Side-chain swaps in a minibinder designed against a GIY-YIG domain-containing protein

Target, a GIY-YIG domain-containing protein: MENNNSIWFLYIIRTAKQSLYTGITTDVTRRLHQHQMGKGAKHLKGHKDLTVVYQLSVGQRSTALKLEYRIKQLSKIQKEKLVLLSPNLDELFTFLNLKKIE

Starting binder: SSEEEKKFEKLMYKYMDIFSYAFDVATQQGSIELFKEILKGLEQLLKDYPGNPPIAEFAYNEMDDIEEKIEEIKAQQ

Backbone model:
Amino acid sequence: MENNNSIWFLYIIRTAKQSLYTGITTDVTRRLHQHQMGKGAKHLKGHKDLTVVYQLSVGQRSTALKLEYRIKQLSKIQKEKLVLLSPNLDELFTFLNLKKIE
Amino acid sequence: SSEEEKKFEKLMYKYMDIFSYAFDVATQQGSIELFKEILKGLEQLLKDYPGNPPIAEFAYNEMDDIEEKIEEIKAQQ
Repeated sequence: MENNNSIWFLYIIRTAKQSLYTGITTDVTRRLHQHQMGKGAKHLKGHKDLTVVYQLSVGQRSTALKLEYRIKQLSKIQKEKLVLLSPNLDELFTFLNLKKIE
Repeated sequence: SSEEEKKFEKLMYKYMDIFSYAFDVATQQGSIELFKEILKGLEQLLKDYPGNPPIAEFAYNEMDDIEEKIEEIKAQQ
């Protein structure tokens, strides 16, 4: 019997002060709501006006974590370019100069 | 510097693989006990790398994900 693991998403949230937060989850809507209620990441606590400006279905959790790590290393300008381009998974790997993980 | 960054990236990927495997097993089994074991592992990771912001961010985000799963399992009981 195959493993019954969830599909993981990568997302980027913009705050009212225009900062960007990157995360992963199996349910972006639920995770956003948790952030708005003050649960989760420290630097999002106290932020009411959170907007998901990018989300992508990734698949396996480990892949989503590695993409999250690489995106967090980007400059603010590079993150804004990523959000504007809104890449699919293959385009995201190219944007990050990564080899595809299959 | 660049070499050190690549070495650290490999270290981070190793922990991401280890903890993701454990997370997936605990999810498949629906086991609060296994998730608690993962929490202990993340606490040890924080002790092993004190004052390391990328490791701390990873570990605390993992703990948040685990707490969410534990609450989901409890809600189904």

All structures and binding outcomes described here came from computation, not from experiment.

Step 1 made two swaps in the starting binder, the initial template: D17E/N61Q. D17, in helix 1, formed a salt bridge with target K66, while N61, in helix 3, only grazed target Y21, E68 and K72. On this prediction, the pair made binding weaker. Q61 hydrogen-bonded to target Y21, but E17 traded its salt bridge for a hydrogen bond to target S62, and binder E9 left target Y69. The losses may have outweighed the gains.

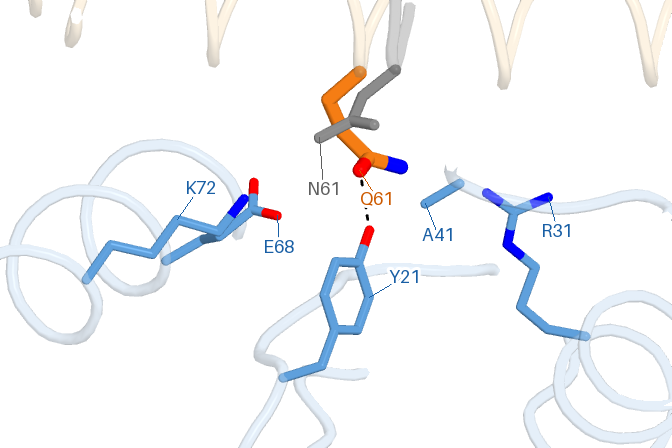
N61Q near target Y21, E68 and K72, with the old side chain gray, the new one orange and target residues blue. Each close-up shows one of several predicted models, with close polar atoms joined by dashes; the text goes by what most predictions agree on, which may be fewer bonds.

Step 2 introduced Y13W/F58W. Y13, in helix 1, lay against target K66, and F58, in helix 3, against target L65. If both swaps went ahead, the template was predicted to remain the better binder. W13 kept K66 and reached target L98, whereas W58 hardly met L65. The larger ring may have fitted poorly there, though neither swap was tested alone.

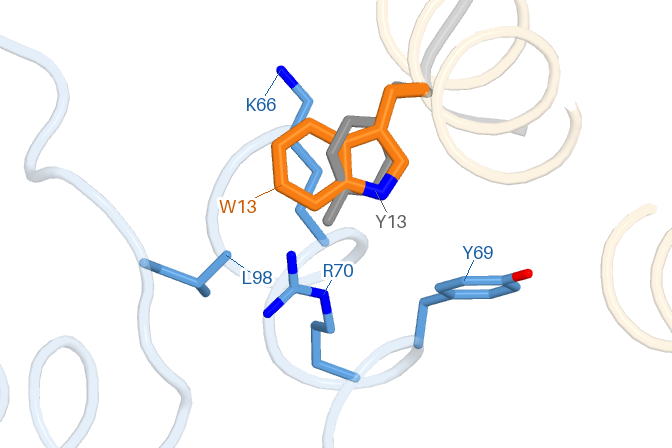
Y13W with target K66, Y69, R70 and L98.

Step 3 was E9M/E57K. E9, in helix 1, touched target Y69 and formed a salt bridge with target R70, and E57, in helix 3, formed one with target K72. As long as these swaps were included, the modelled binder fell far short of the template. M9 and K57 still touched R70 and K72, respectively, but both salt bridges disappeared and the binder shifted. Removing two acids from a positively charged surface was the likely cost.

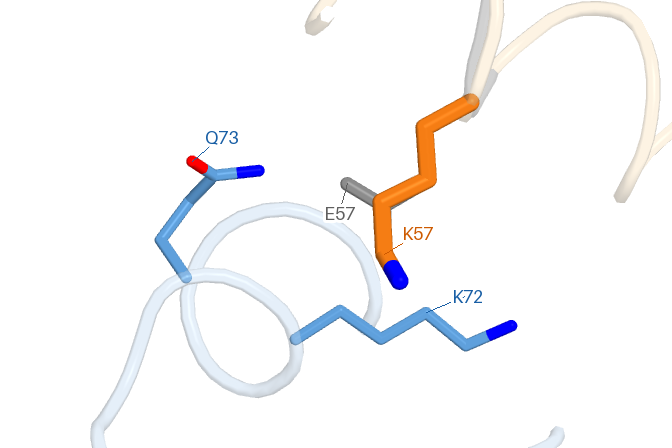
E57K with target K72 and Q73, the old binder laid onto the new pose.

Step 4 changed one residue, E62K, in helix 3, where the glutamate formed a salt bridge with target R61. For this variant, binding was expected to be much weaker than the template's. No reliable binding arrangement emerged. The reversal probably turned attraction to R61 into repulsion.

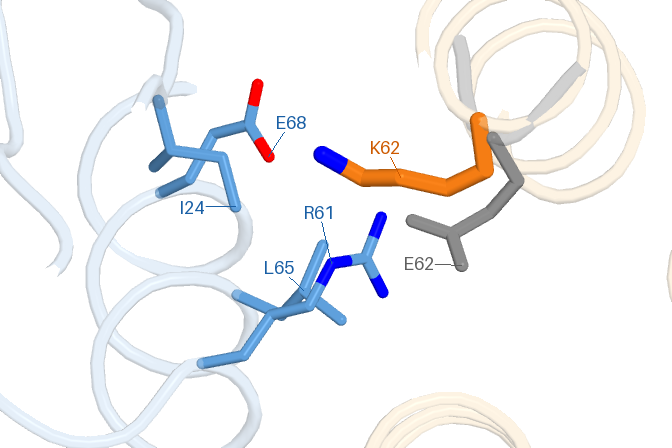
E62K with target I24, R61, L65 and E68, the variant laid onto the earlier design's pose.

Step 5 was Y60P, at a helix 3 residue that only brushed target K42. With proline in place, the binder was predicted to underperform the template. P60 had no consistent target contact, although binder P54 gained one with target Y69. Proline lacks a backbone amide hydrogen and may have disturbed the helix.

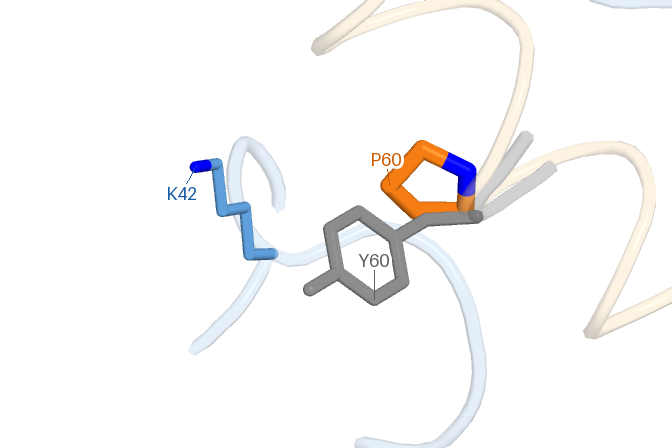
Y60P near target K42.

Step 6 was M16I. The methionine, in helix 1, rested against target L65, K66 and Y69. On this prediction, the swap made binding stronger, and the variant became the template. I16 kept L65 and K66 and exchanged Y69 for target S62, while binder S20 gained a hydrogen bond to the S62 backbone. The shorter, branched side chain may have let helix 1 settle more snugly there.

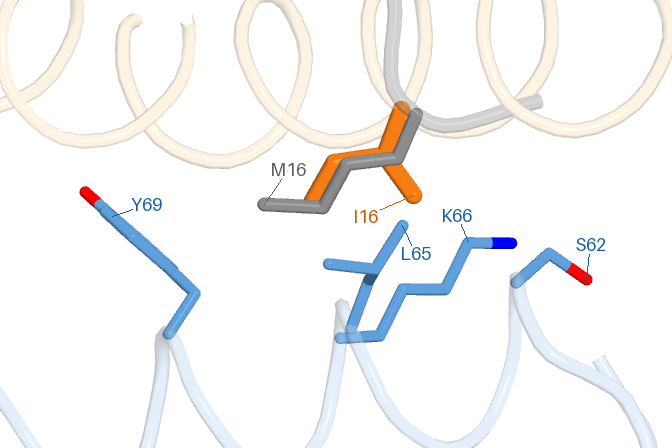
M16I with target S62, L65, K66 and Y69.

Step 7 combined F19M/F23W in helix 1. F19 made marginal contact with target R61, and F23 lay against target W8 and R61. If this pair was adopted, the template was expected to bind far better than the variant. W23 retained both partners, and M19 had no stable one. New contacts appeared elsewhere, but binder F8 and E9 lost target Y69 and I16 lost target S62, suggesting that helix 1 sat differently.

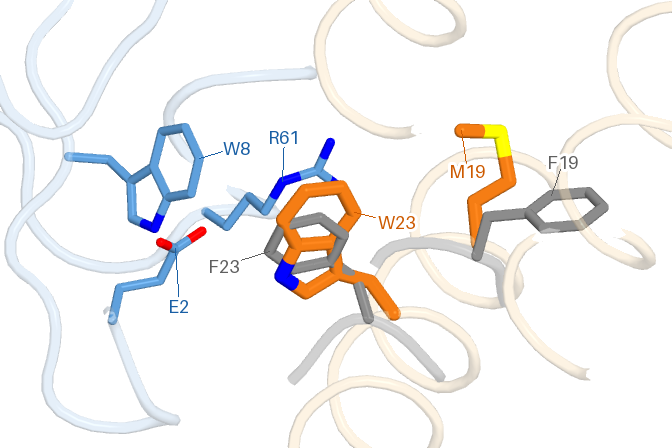
F23W and F19M with target E2, W8 and R61.

Step 8 was F8H/S20Q, also in helix 1. F8 touched target Y69, and S20 sat against target S62, hydrogen-bonding to its backbone. As long as both swaps were present, predicted binding lagged far behind the template's. The binder could not be placed with confidence. Glutamine may have been too long for the space beside S62, but the more polar histidine could also have contributed.

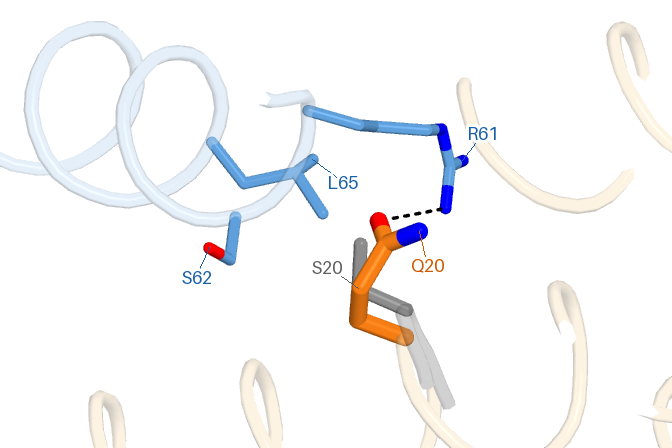
S20Q with target R61, S62 and L65.

Step 9 was E9D, shortening the acid that contacted target Y69 and R70. For this variant, expected binding was on par with the template's, and the template was retained. D9 lost the R70 salt bridge but touched and hydrogen-bonded to Y69, which binder Y13 now also reached. These gains plausibly offset the loss.

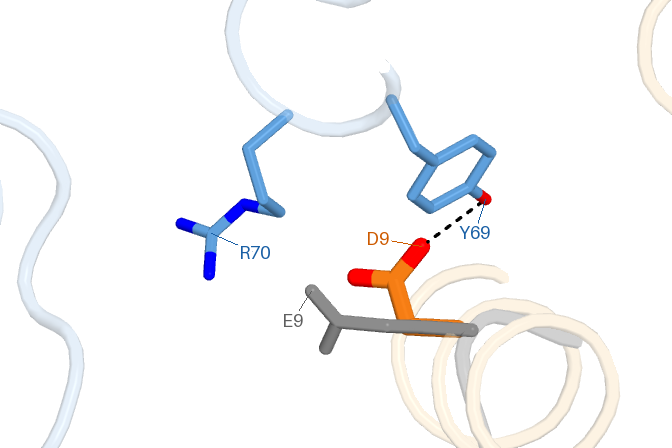
E9D with target Y69 and R70.

Step 10 introduced Y13M/E57L, replacing the tyrosine against target K66 and the glutamate paired with target K72. With both in place, the modelled binder appeared far weaker than the template. M13 touched target K66 and Y69, but L57 had no persistent contact. Amid other rearrangements, binder F8 lost Y69 and I16 lost target S62. As in step 3, losing the K72 salt bridge was a plausible but unisolated cause.

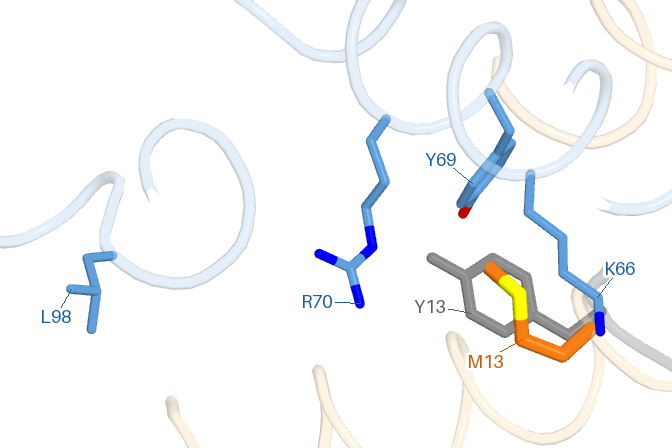
Y13M with target K66, Y69, R70 and L98.

Step 11 was Y13P/E62F. Y13 leaned on target K66, and E62 paired with target R61. On this prediction, the swaps weakened binding greatly. The model settled on no dependable complex. Proline could have distorted helix 1, and phenylalanine could not replace the charge pairing with R61, so either might have been responsible.

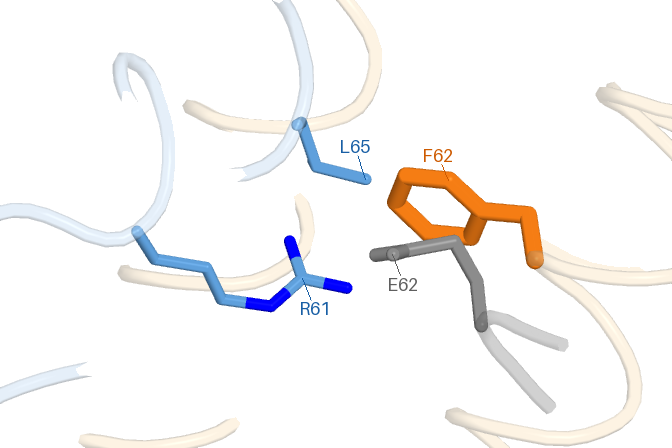
E62F with target R61 and L65.

Step 12 was Y13R/E68M. Y13 contacted target K66, while binder E68, in helix 3, had a salt bridge to target R30 and a hydrogen bond to target Q34. If these swaps were made, the template was predicted to be the better binder by a wide margin. R13 brought positive charge close to target K66 and R70, and M68 merely rested against Q34. Binder F8 and I16 again lost target Y69 and S62. Repulsion at position 13 was a likely contributor.

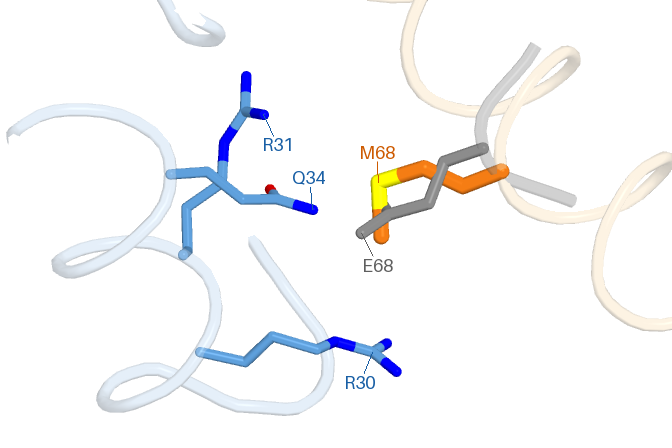
E68M with target R30, R31 and Q34.

Step 13 made the single swap Y13D, at the residue lying against target K66. As long as aspartate was included, predicted binding tracked the template's closely, and the swap was not carried forward. D13 kept the K66 contact and formed a salt bridge with target R70. That gain may have been balanced by binder E9 leaving target Y69 and binder E68 losing its bridge to target R30.

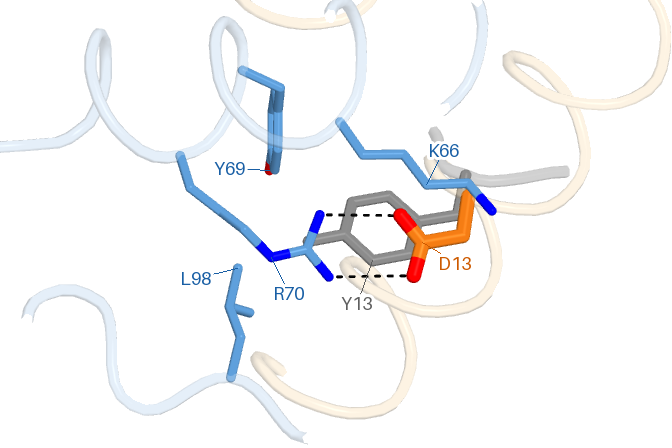
Y13D with target K66, Y69, R70 and L98.

Step 14 combined D17E/E68K. Binder D17 paired with target K66, and binder E68 with target R30 and Q34. For this variant, binding was expected to be far weaker than the template's. E17 preserved the K66 salt bridge this time. K68 still hydrogen-bonded to Q34 but lost R30 and lay near the like charge of target R31, making the charge reversal the more likely cause.

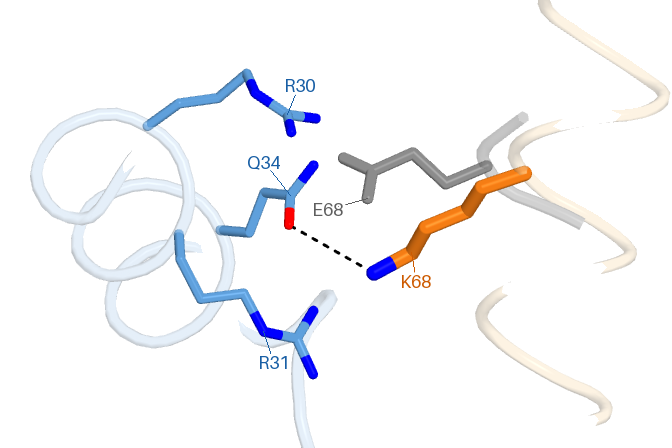
E68K with target R30, R31 and Q34.

Step 15 was Y13L, again replacing the ring against target K66. With leucine in place, the binder was predicted to underperform the template severely. L13 still touched K66, but binder F8 and E9 lost target Y69, and I16 moved from target S62 to Y69. Leucine seemed to alter the seating of helix 1, though its own contact did not explain why. Ring loss alone was insufficient, since aspartate had been tolerated.

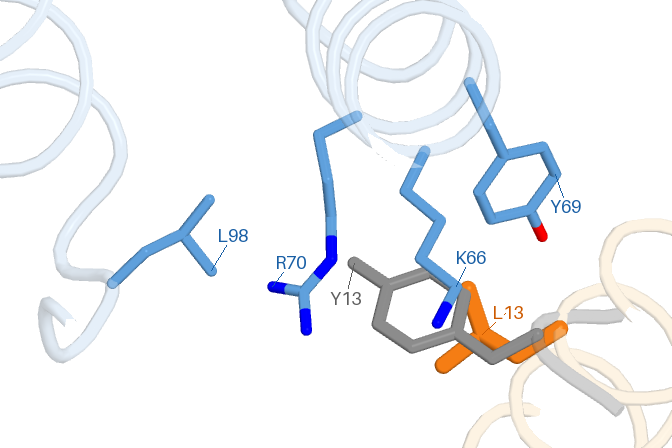
Y13L with target K66, Y69, R70 and L98.

Step 16 was S20W, at the serine that touched target S62 and hydrogen-bonded to its backbone. On this prediction, the swap made binding much weaker. No credible bound structure was obtained. Together with step 8, this suggested that there was room here only for a small side chain.

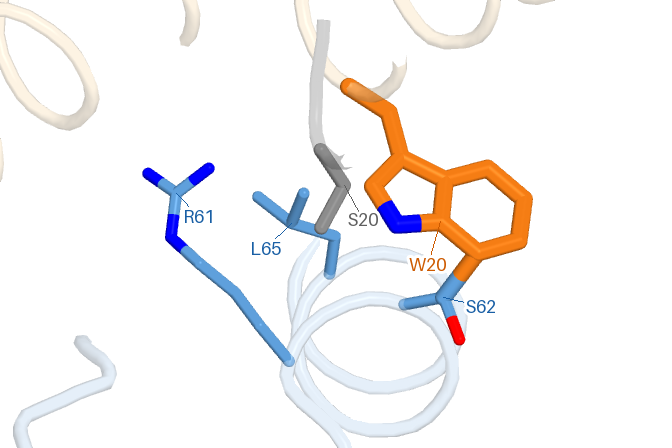
S20W with target R61, S62 and L65.

Step 17 introduced D65E/E68L in helix 3. Binder D65 formed a salt bridge with target R61, and binder E68 engaged target R30 and Q34. If both swaps went ahead, the variant was expected roughly to match the template, which stayed unchanged. E65 switched its salt bridge to target R31, and L68 lay against target G40. An acid at 68 was thus apparently dispensable, perhaps because E65 now paired with a neighbor of R30.

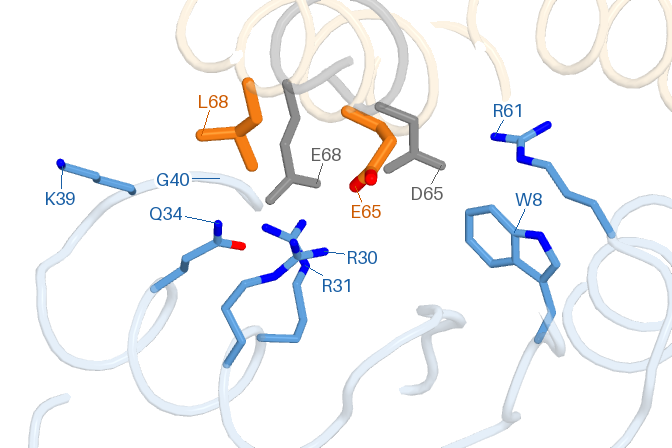
E68L and D65E with target W8, R30, R31, Q34, K39, G40 and R61.

Step 18 was F8L/D65M. F8 rested on target Y69, and D65 paired with target R61. As long as both swaps were included, the binder was predicted to outbind the template, and both were kept. L8 only skimmed Y69, while M65 nestled against target W8, I24 and R61. Nonpolar contact there probably more than repaid the lost salt bridge, although D65M was not tested alone.

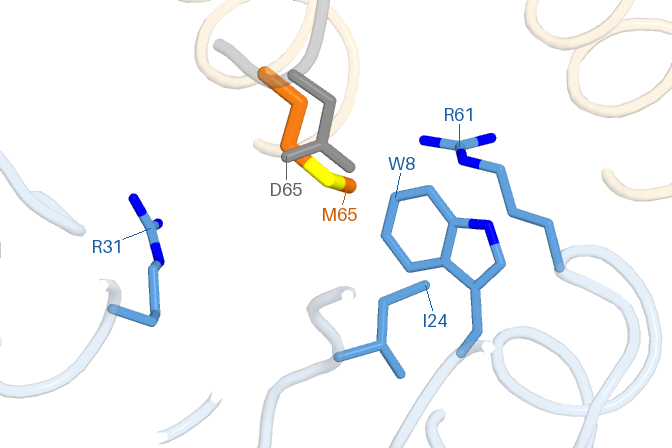
D65M with target W8, I24, R31 and R61.

The best design carried F8L/M16I/D65M. Its interface was modelled with confidence, and its predicted binding was far better than the starting binder's.

Final binder: SSEEEKKLEKLMYKYIDIFSYAFDVATQQGSIELFKEILKGLEQLLKDYPGNPPIAEFAYNEMDMIEEKIEEIKAQQ

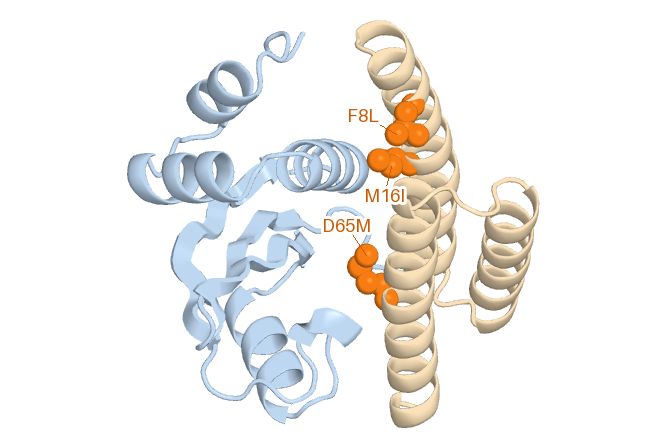
The final complex, with the target pale blue, the binder pale orange and side chains that differ from the start as orange spheres.

Overall, the predictions favored acids facing this target's basic residues, with well-fitted nonpolar side chains between them. Binder E9, D17, E57 and E62 paired with target R70, K66, K72 and R61, respectively, and binder E68 finished paired with target R31. Of these, E62 had the clearest support from a single swap, whereas position 9 accepted aspartate and position 68 accepted leucine alongside D65E.

In helix 1, the predictions favored isoleucine at 16 against target S62, L65 and K66, a small serine at 20, and tyrosine or aspartate at 13. Binder M12 covered target Y69, and binder F23 covered target W8 and R61. In helix 3, methionine at 65, introduced with F8L, appeared to suit target W8, I24 and R61. The predictions disfavored positive charge at binder positions 13, 57, 62 and 68, bulk at 20, leucine at 13, proline within the helices, and the variants with tryptophan at 13, 23 or 58, although many of these were tested only in pairs.